Fitting a nanobody to a PemK/MazF family toxin

The site on this type II toxin-antitoxin system toxin, from a Patescibacteria bacterium, posed a mixed chemical problem. Its strands carried aliphatic side chains, while its loops were rich in lysine and arginine. A binder had to cover greasy surface without burying charged groups unpartnered. All structures and binding outcomes here were computed by a model, and none was measured.

Target sequence: MQNKNIHSSDIWLVSSDPSVGREYVGVRPAVVIQQEFLPEVGGLYTVMLMGSYKQKRWKHDVLVQTSEVNHLRKPTLVKVQHIQSYDVSRFIRKIGMLEDQWFLLIQEYLRSHFGL

Starting nanobody: EVQLQASGGGFVQPGGSLRLSCAASGADFDDGSMGWFRQAPGKEREFVSAIDLDDPSLHYYADSVKGRFTISRDNSKNTVYLQMNSLRAEDTATYYCAWGLGYTDIERYYYWGQGTQVTVSS

Predicted complex (target, then binder):
Amino acid sequence: MQNKNIHSSDIWLVSSDPSVGREYVGVRPAVVIQQEFLPEVGGLYTVMLMGSYKQKRWKHDVLVQTSEVNHLRKPTLVKVQHIQSYDVSRFIRKIGMLEDQWFLLIQEYLRSHFGL
Amino acid sequence: EVQLQASGGGFVQPGGSLRLSCAASGADFDDGSMGWFRQAPGKEREFVSAIDLDDPSLHYYADSVKGRFTISRDNSKNTVYLQMNSLRAEDTATYYCAWGLGYTDIERYYYWGQGTQVTVSS
């Protein structure tokens, strides 16, 4: 049963599958990077996983400072290479929303990455 | 399935010590906080201590336990400990461990253990 209200730029606590290599695993925050789509697209949402500011930062990762809007407890990296398409069942709880200043950086990376 | 297992409770005389453990399984908590909360009969569950799993220099104590309790974690980030020294009758409670994305804010803890009983009595 899909009763969650998931929107673009939301930050949600999500459950990851076991991973290989540099993929993250476990329960962690993620930002929803897709735009709003028609309701019948199904229960899949595209996210970028987030991790501790102490993790190794790739040069295009976005370091998000805490705020009243995003509700993060400490500076947090958006790991821009860790793009996942997750079923709605993996979304546990909404944490907050990512501000435009950070979300625009993510979008610029995606444009460059895909040559758009 | 994510599970938190609290252990190490028991009966102790005032002034005594106990060490509580909280072990996580079913998921890898690379980040977040592990916290200890306690609830005495007839009272609200209250914050005791918390530690950031990624940055253990970020740790917190309720005023009532500062200087007596010490929180720590192992290198794997799977287990958190609460060393309780100089125990008092008022420390009698069920102690719960939890994981979440806050420090002192109970509403930001999303996984909870079933608790372990600590009784401080003559």

Residues are numbered sequentially along each chain, with no antibody numbering scheme. Every change was made in the nanobody, and each mutant was compared with the parent, the best design up to that point.

1. Tyr103 to Gln replaced a CDR3 ring that lay against target Arg73. The modelled interface deteriorated, and the change was dropped. The mutant could not be placed reliably, so its contacts were unknown. A flexible amide may have been a poor substitute for a ring beside the arginine.

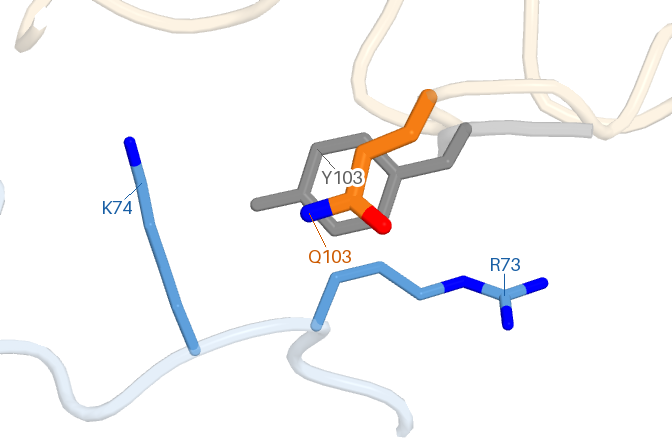
Tyr103 to Gln near target Arg73 and Lys74, with the old side chain gray, the new one orange and target residues blue. The close-ups each come from a single predicted structure, whose polar contacts are dashed; some don't hold up in repeat predictions, and the text doesn't count them.

2. Tyr111 to Thr shortened a CDR3 residue that rested on target Val27. Predicted affinity decreased, and the parent stayed. No dependable binding geometry emerged, but threonine was plausibly too short to cover the valine.

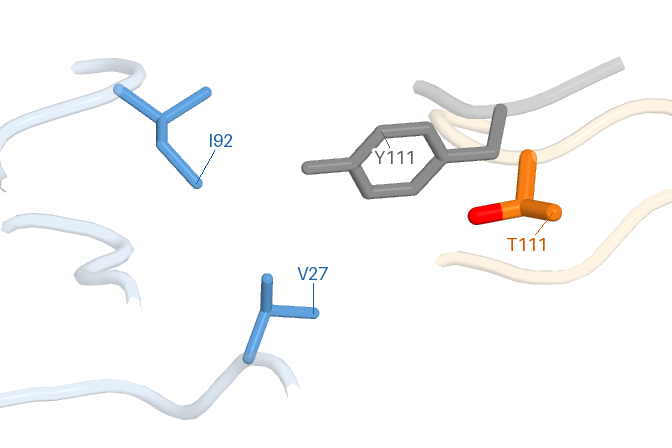
Tyr111 to Thr, with target Val27 and Ile92.

3. Gly102 to Trp and Tyr103 to Trp were made together in CDR3, where the glycine grazed target Arg73 and the tyrosine leaned on it. The mutant came out far behind in the prediction and was discarded. Its placement was uncertain. Adjacent indoles may have crowded the loop, or the backbone may have needed glycine's flexibility; the changes were not tested separately.

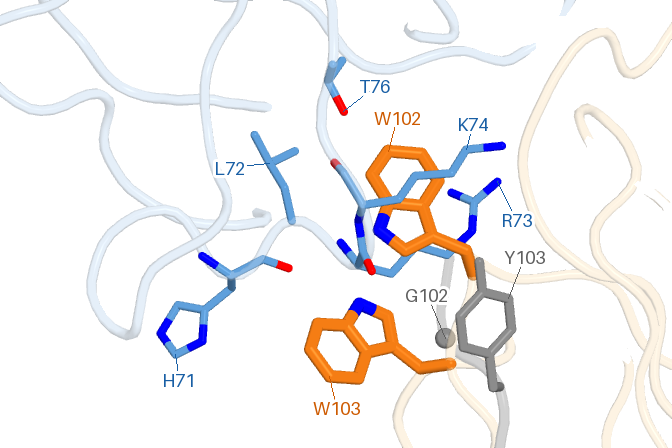
Gly102 to Trp and Tyr103 to Trp, overlaid on the parent's pose near target His71 to Lys74.

4. Asp31 to Trp in CDR1 was combined with Tyr103 to Pro. The aspartate had touched target Ser52 and formed salt bridges with Arg73 and Lys74, while the tyrosine had lain along Arg73. Predicted binding was improved, and this mutant became the parent. Trp31 settled against target Leu13 and Pro29, and Pro103 kept the Arg73 contact. The backbone hydrogen bond to Arg73 now came from binder Leu101 instead of Gly32, while binder Asp52 and Arg108 lost packing against Lys74 and His71, respectively. Hydrophobic burial or a stiffer CDR3 could have helped, but this pair alone could not assign the credit.

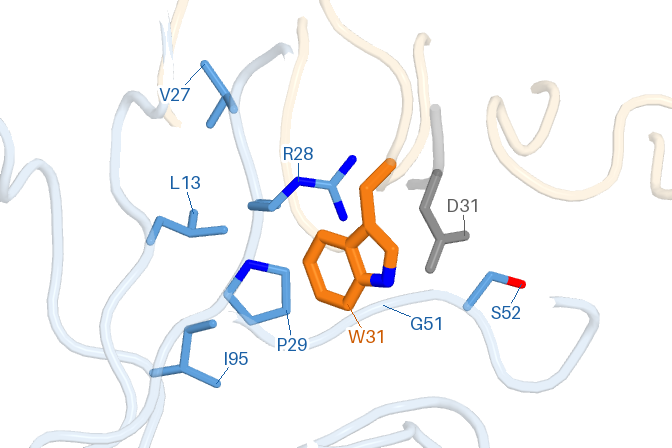
Asp31 to Trp, with target Leu13, Pro29 and Ser52.

5. Asp28 to Thr removed a CDR1 carboxylate that sat near the like charge of target Asp17; the residue also shared a backbone hydrogen bond with Val27. Predicted binding was essentially unchanged, so the parent was retained. Thr28 kept that bond, touched Val25 and added a backbone hydrogen bond to Asp17. The apparent repulsion had probably cost little.

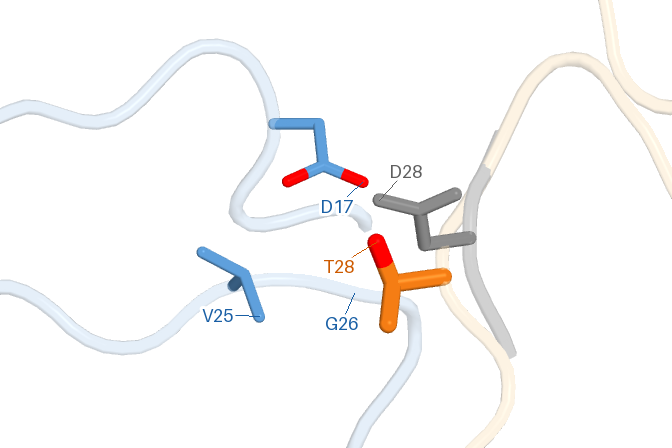
Asp28 to Thr, with target Asp17, Val25 and Gly26.

6. Asp52 to Ile put a hydrocarbon in place of the CDR2 carboxylate that bridged target Arg73 and Lys74. Predicted affinity decreased sharply, and the change was rejected. The model found no trustworthy arrangement for the complex. Isoleucine could not pair with either positive charge, which was the likely cost.

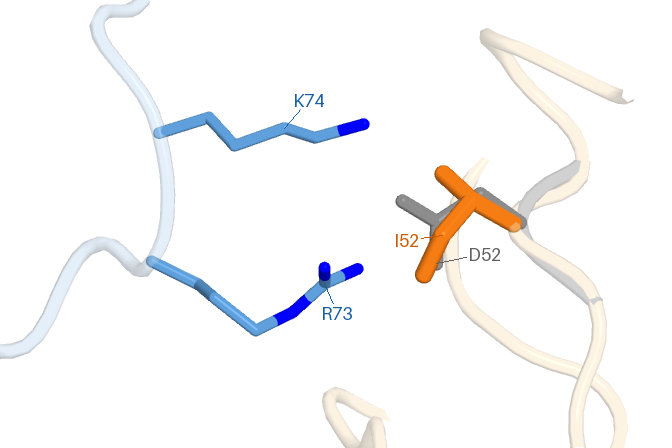
Asp52 to Ile, overlaid on the parent's pose beside target Arg73 and Lys74.

7. Trp31 to Thr took away the indole lying against target Leu13 and Pro29. This mutant was predicted to bind far worse, and tryptophan stayed. Thr31 only brushed Pro29, Gly51 and Ser52, and binder Asp55 lost its hydrogen bond to target Tyr53. A small side chain apparently left this surface underfilled.

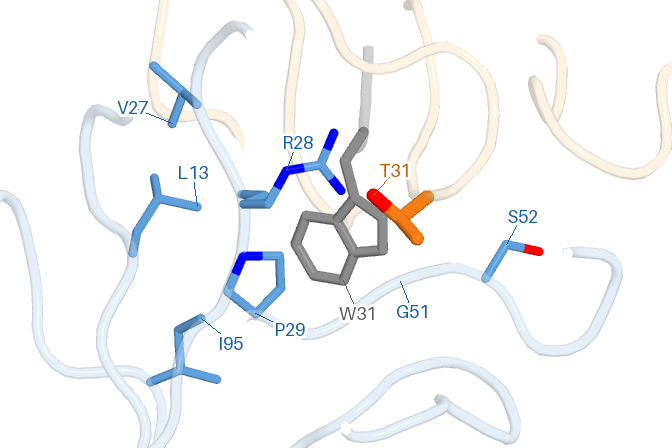
Trp31 to Thr, with target Leu13, Pro29, Gly51 and Ser52.

8. Asp28 to Gln offered a longer, neutral side chain at the position near target Asp17 and backbone-bonded to Val27. The mutant came out about level in the prediction and was not kept. Gln28 touched Val25, and the backbone bond was no longer seen. As with threonine, removing the charge brought no evident benefit.

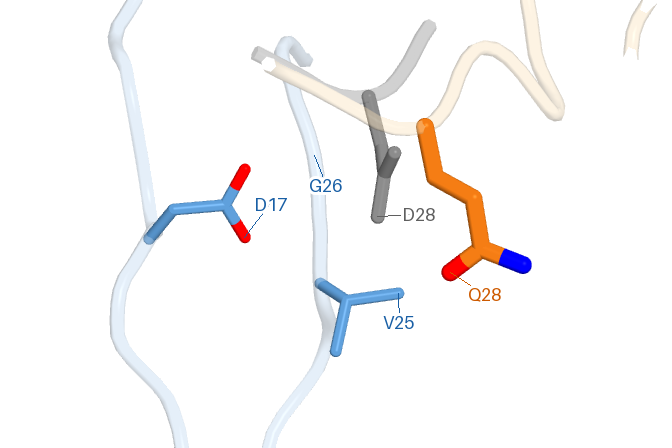
Asp28 to Gln, with target Asp17, Val25 and Gly26.

9. Phe29 to Gly and Pro103 to Leu altered a CDR1 ring that covered target Val27 and the CDR3 residue next to Arg73. Predicted binding was reduced, and neither change was kept. Gly29 made no lasting contact, while Leu103 still met Arg73. Trp31 shifted from Leu13 toward target Lys74 and Thr76. Binder Ser33 and Leu101 lost their hydrogen bonds to Arg73, though Gly32 regained its own. Both changes could have loosened their loops, and either might have been responsible.

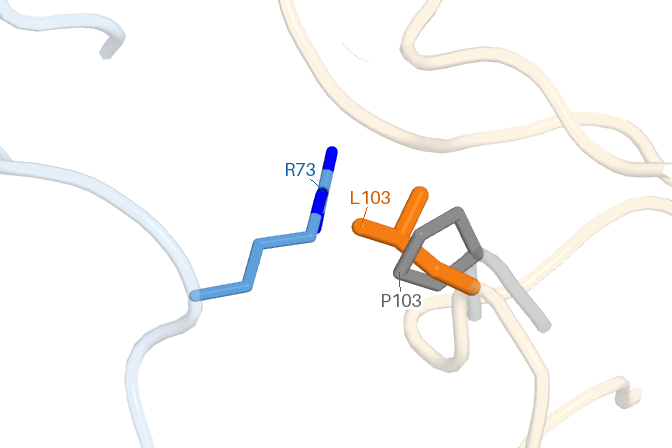
Pro103 to Leu, with target Arg73.

10. Leu101 to Gln introduced an amide into CDR3, where leucine had contacted target Ile95 and bonded to Arg73 through its backbone. The modelled interface improved, making this the new parent. Gln101 kept the backbone bond, lay along Arg73, and hydrogen-bonded through its side chain to the main chain of His71 and Arg73. Framework Val2 gained contact with target Val27, while the Trp31 contact with Leu13 and the Asp55 bond to Tyr53 were lost. Satisfying the target loop's polar backbone seemed to be worth more than leucine's hydrophobic contact.

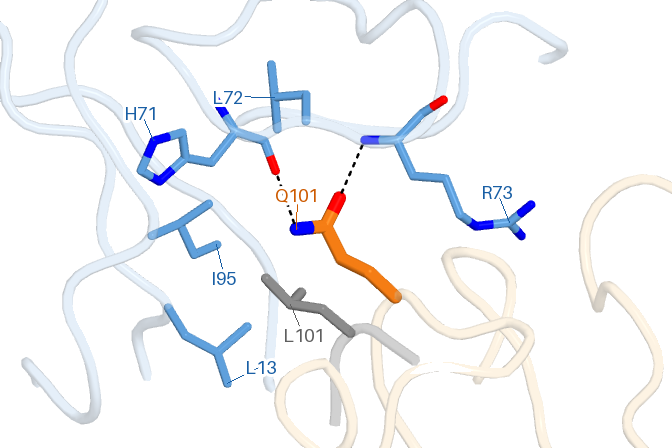
Leu101 to Gln, with target His71, Arg73 and Ile95.

11. Ser33 to Ala deleted a CDR1 hydroxyl that hydrogen-bonded to target Arg73. The prediction showed no real change in binding, and serine was retained. Ala33 made only glancing contact with the arginine. The bond was probably dispensable because Arg73 had other partners, including binder Asp52 and Gln101.

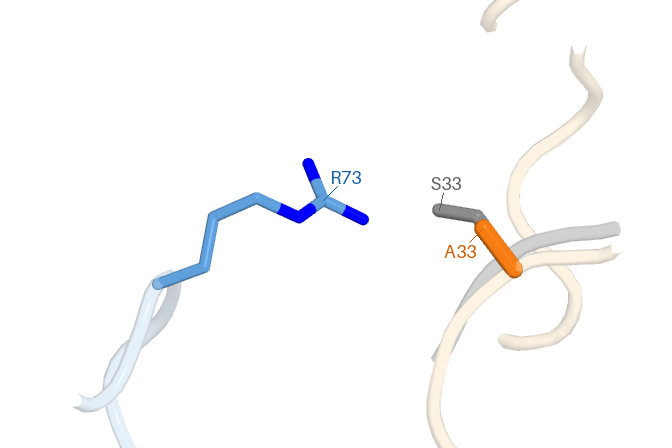
Ser33 to Ala, with target Arg73.

12. Asp54 to Ile in CDR2 was paired with Tyr111 to Phe in CDR3. The aspartate had formed a salt bridge with target Lys74, and the tyrosine had rested on Val27. The pair came out behind in the prediction and was set aside. Ile54 lay against target Tyr53 and Lys54, Phe111 reached Ile92 as well as Val27, and Trp31 lost touch with Ser52. The missing salt bridge was a plausible cause, although this mutant did not separate the two changes.

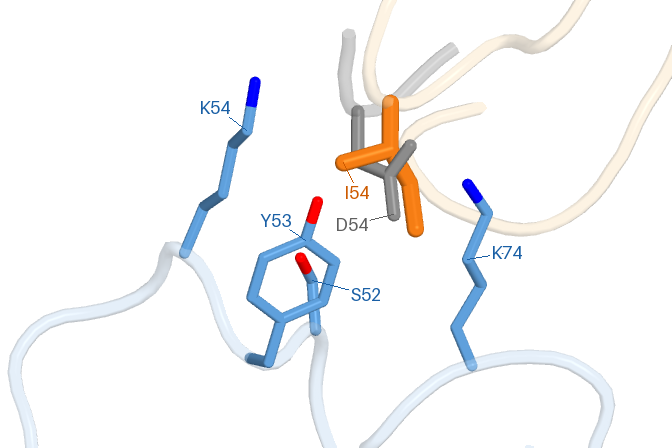
Asp54 to Ile, with target Ser52, Tyr53, Lys54 and Lys74.

13. Trp31 to Asp restored the starting residue where the indole now contacted target Pro29 and Ser52. The modelled interface deteriorated severely, so the parent stood. Asp31 recovered a salt bridge with Arg73, but binder Val2 lost Val27, Ser33 lost its bond to Arg73, and Gln101 lost its bond to His71. Together with the threonine result, this suggested that the large ring both filled space and steadied surrounding contacts.

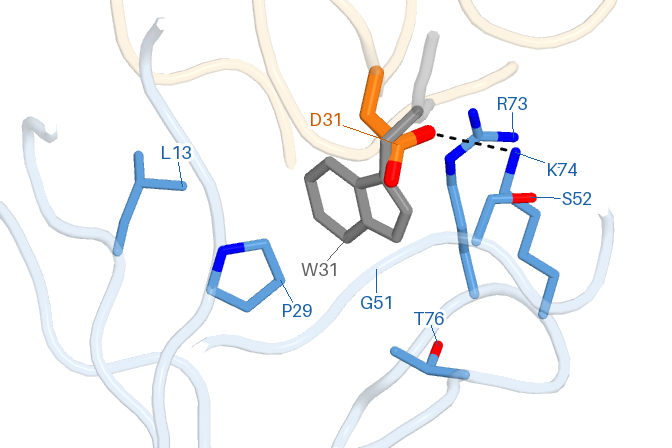
Trp31 to Asp, with target Pro29, Ser52, Arg73 and Lys74.

14. Asp28 to Glu and Ser33 to Asn enlarged two CDR1 residues. In this parent the aspartate only skimmed target Val25, and the serine bonded to Arg73. Predicted binding was greatly reduced, and both changes were abandoned. Glu28 lightly touched the stretch from Val25 to Arg28, and Asn33 found no stable partner. Binder Asp52 lost its salt bridge with Arg73, Gln101 its backbone bond to that residue, and Trp31 its contact with Ser52. Because alanine had been tolerated at 33, crowding by asparagine was more plausible than simple loss of the hydroxyl, but Glu28 could not be excluded.

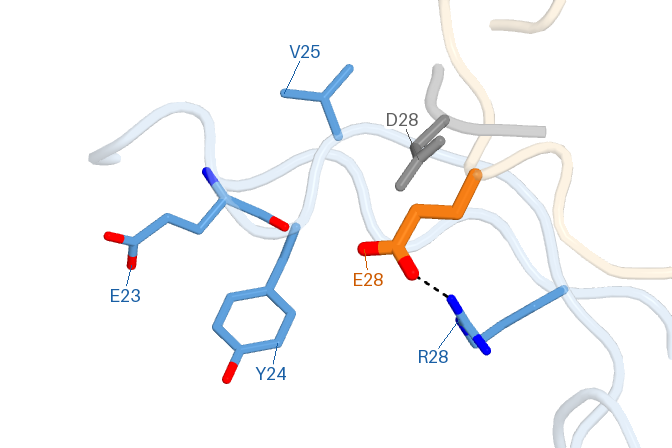
Asp28 to Glu, with target Glu23, Tyr24, Val25 and Arg28.

15. Tyr111 to Phe, this time alone, removed the hydroxyl from the ring on target Val27. Predicted affinity increased, and the mutant became the parent. Phe111 contacted both Val27 and Ile92, and Trp31 regained Leu13. A wholly nonpolar ring probably suited these aliphatic neighbours better than tyrosine, while keeping the reach that threonine lacked. The result also pointed to Asp54 to Ile as the liability in mutant 12.

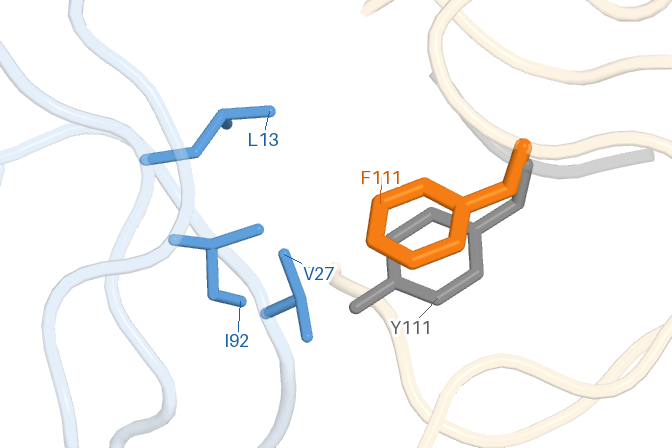
Tyr111 to Phe, with target Leu13, Val27 and Ile92.

16. Ala27 to His enlarged a CDR1 residue at the fringe of target Gly26 and Val27. The mutant was predicted to bind about as well as the parent, which was kept. His27 remained just as peripheral, probably leaving the ring little to engage. Trp31 lost contact with Leu13 and Ser52, and the contacts did not explain why this carried no clear penalty.

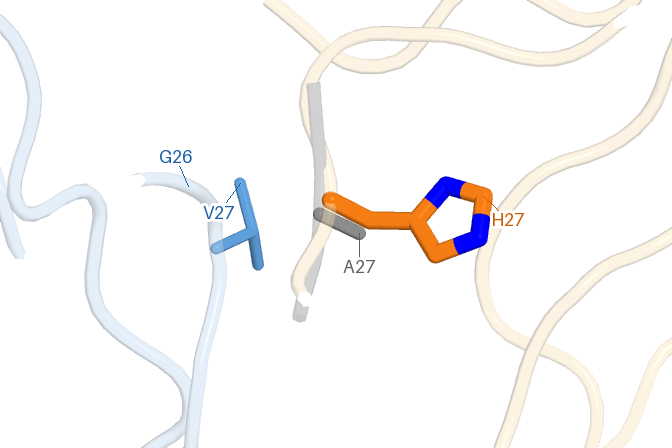
Ala27 to His, with target Gly26 and Val27.

The best design was mutant 15, carrying Asp31 to Trp, Leu101 to Gln, Tyr103 to Pro and Tyr111 to Phe. It was predicted to bind far better than the starting nanobody, and its interface was modelled with confidence.

Final nanobody: EVQLQASGGGFVQPGGSLRLSCAASGADFDWGSMGWFRQAPGKEREFVSAIDLDDPSLHYYADSVKGRFTISRDNSKNTVYLQMNSLRAEDTATYYCAWGQGPTDIERYYFWGQGTQVTVSS

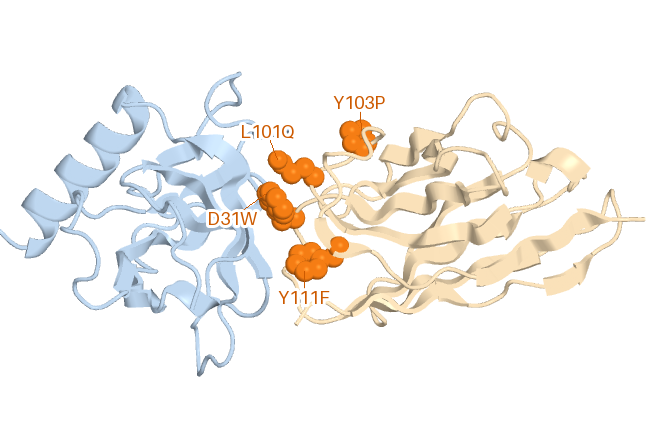
The final complex, with the target pale blue, the binder pale orange and side chains that differ from the start as orange spheres.

The predictions favored large aromatic side chains over the target's hydrophobic strands: Trp31 against Leu13 and Pro29, and Phe111 against Val27 and Ile92. Binder Trp99 and Tyr110 also covered Leu13 but were never varied. At the basic loops, the predictions favored carboxylates and hydrogen bonding: Asp52 for target Arg73 and Lys74, probably Asp54 for Lys74, and Gln101 for the backbone of His71 and Arg73. Binder Asp55 paired with target Lys54 but was untested, and Pro103 fitted beside Arg73 without its own contribution being isolated.

Binder positions 27, 28 and 33 accepted some substitutions without predicted gain. The predictions argued against small polar residues at 31 or 111, an aliphatic replacement for the acid at 52 and probably 54, and glutamine at 103. They also disfavored, as pairs, tryptophans at 102 and 103, Gly29 with Leu103, and Glu28 with Asn33.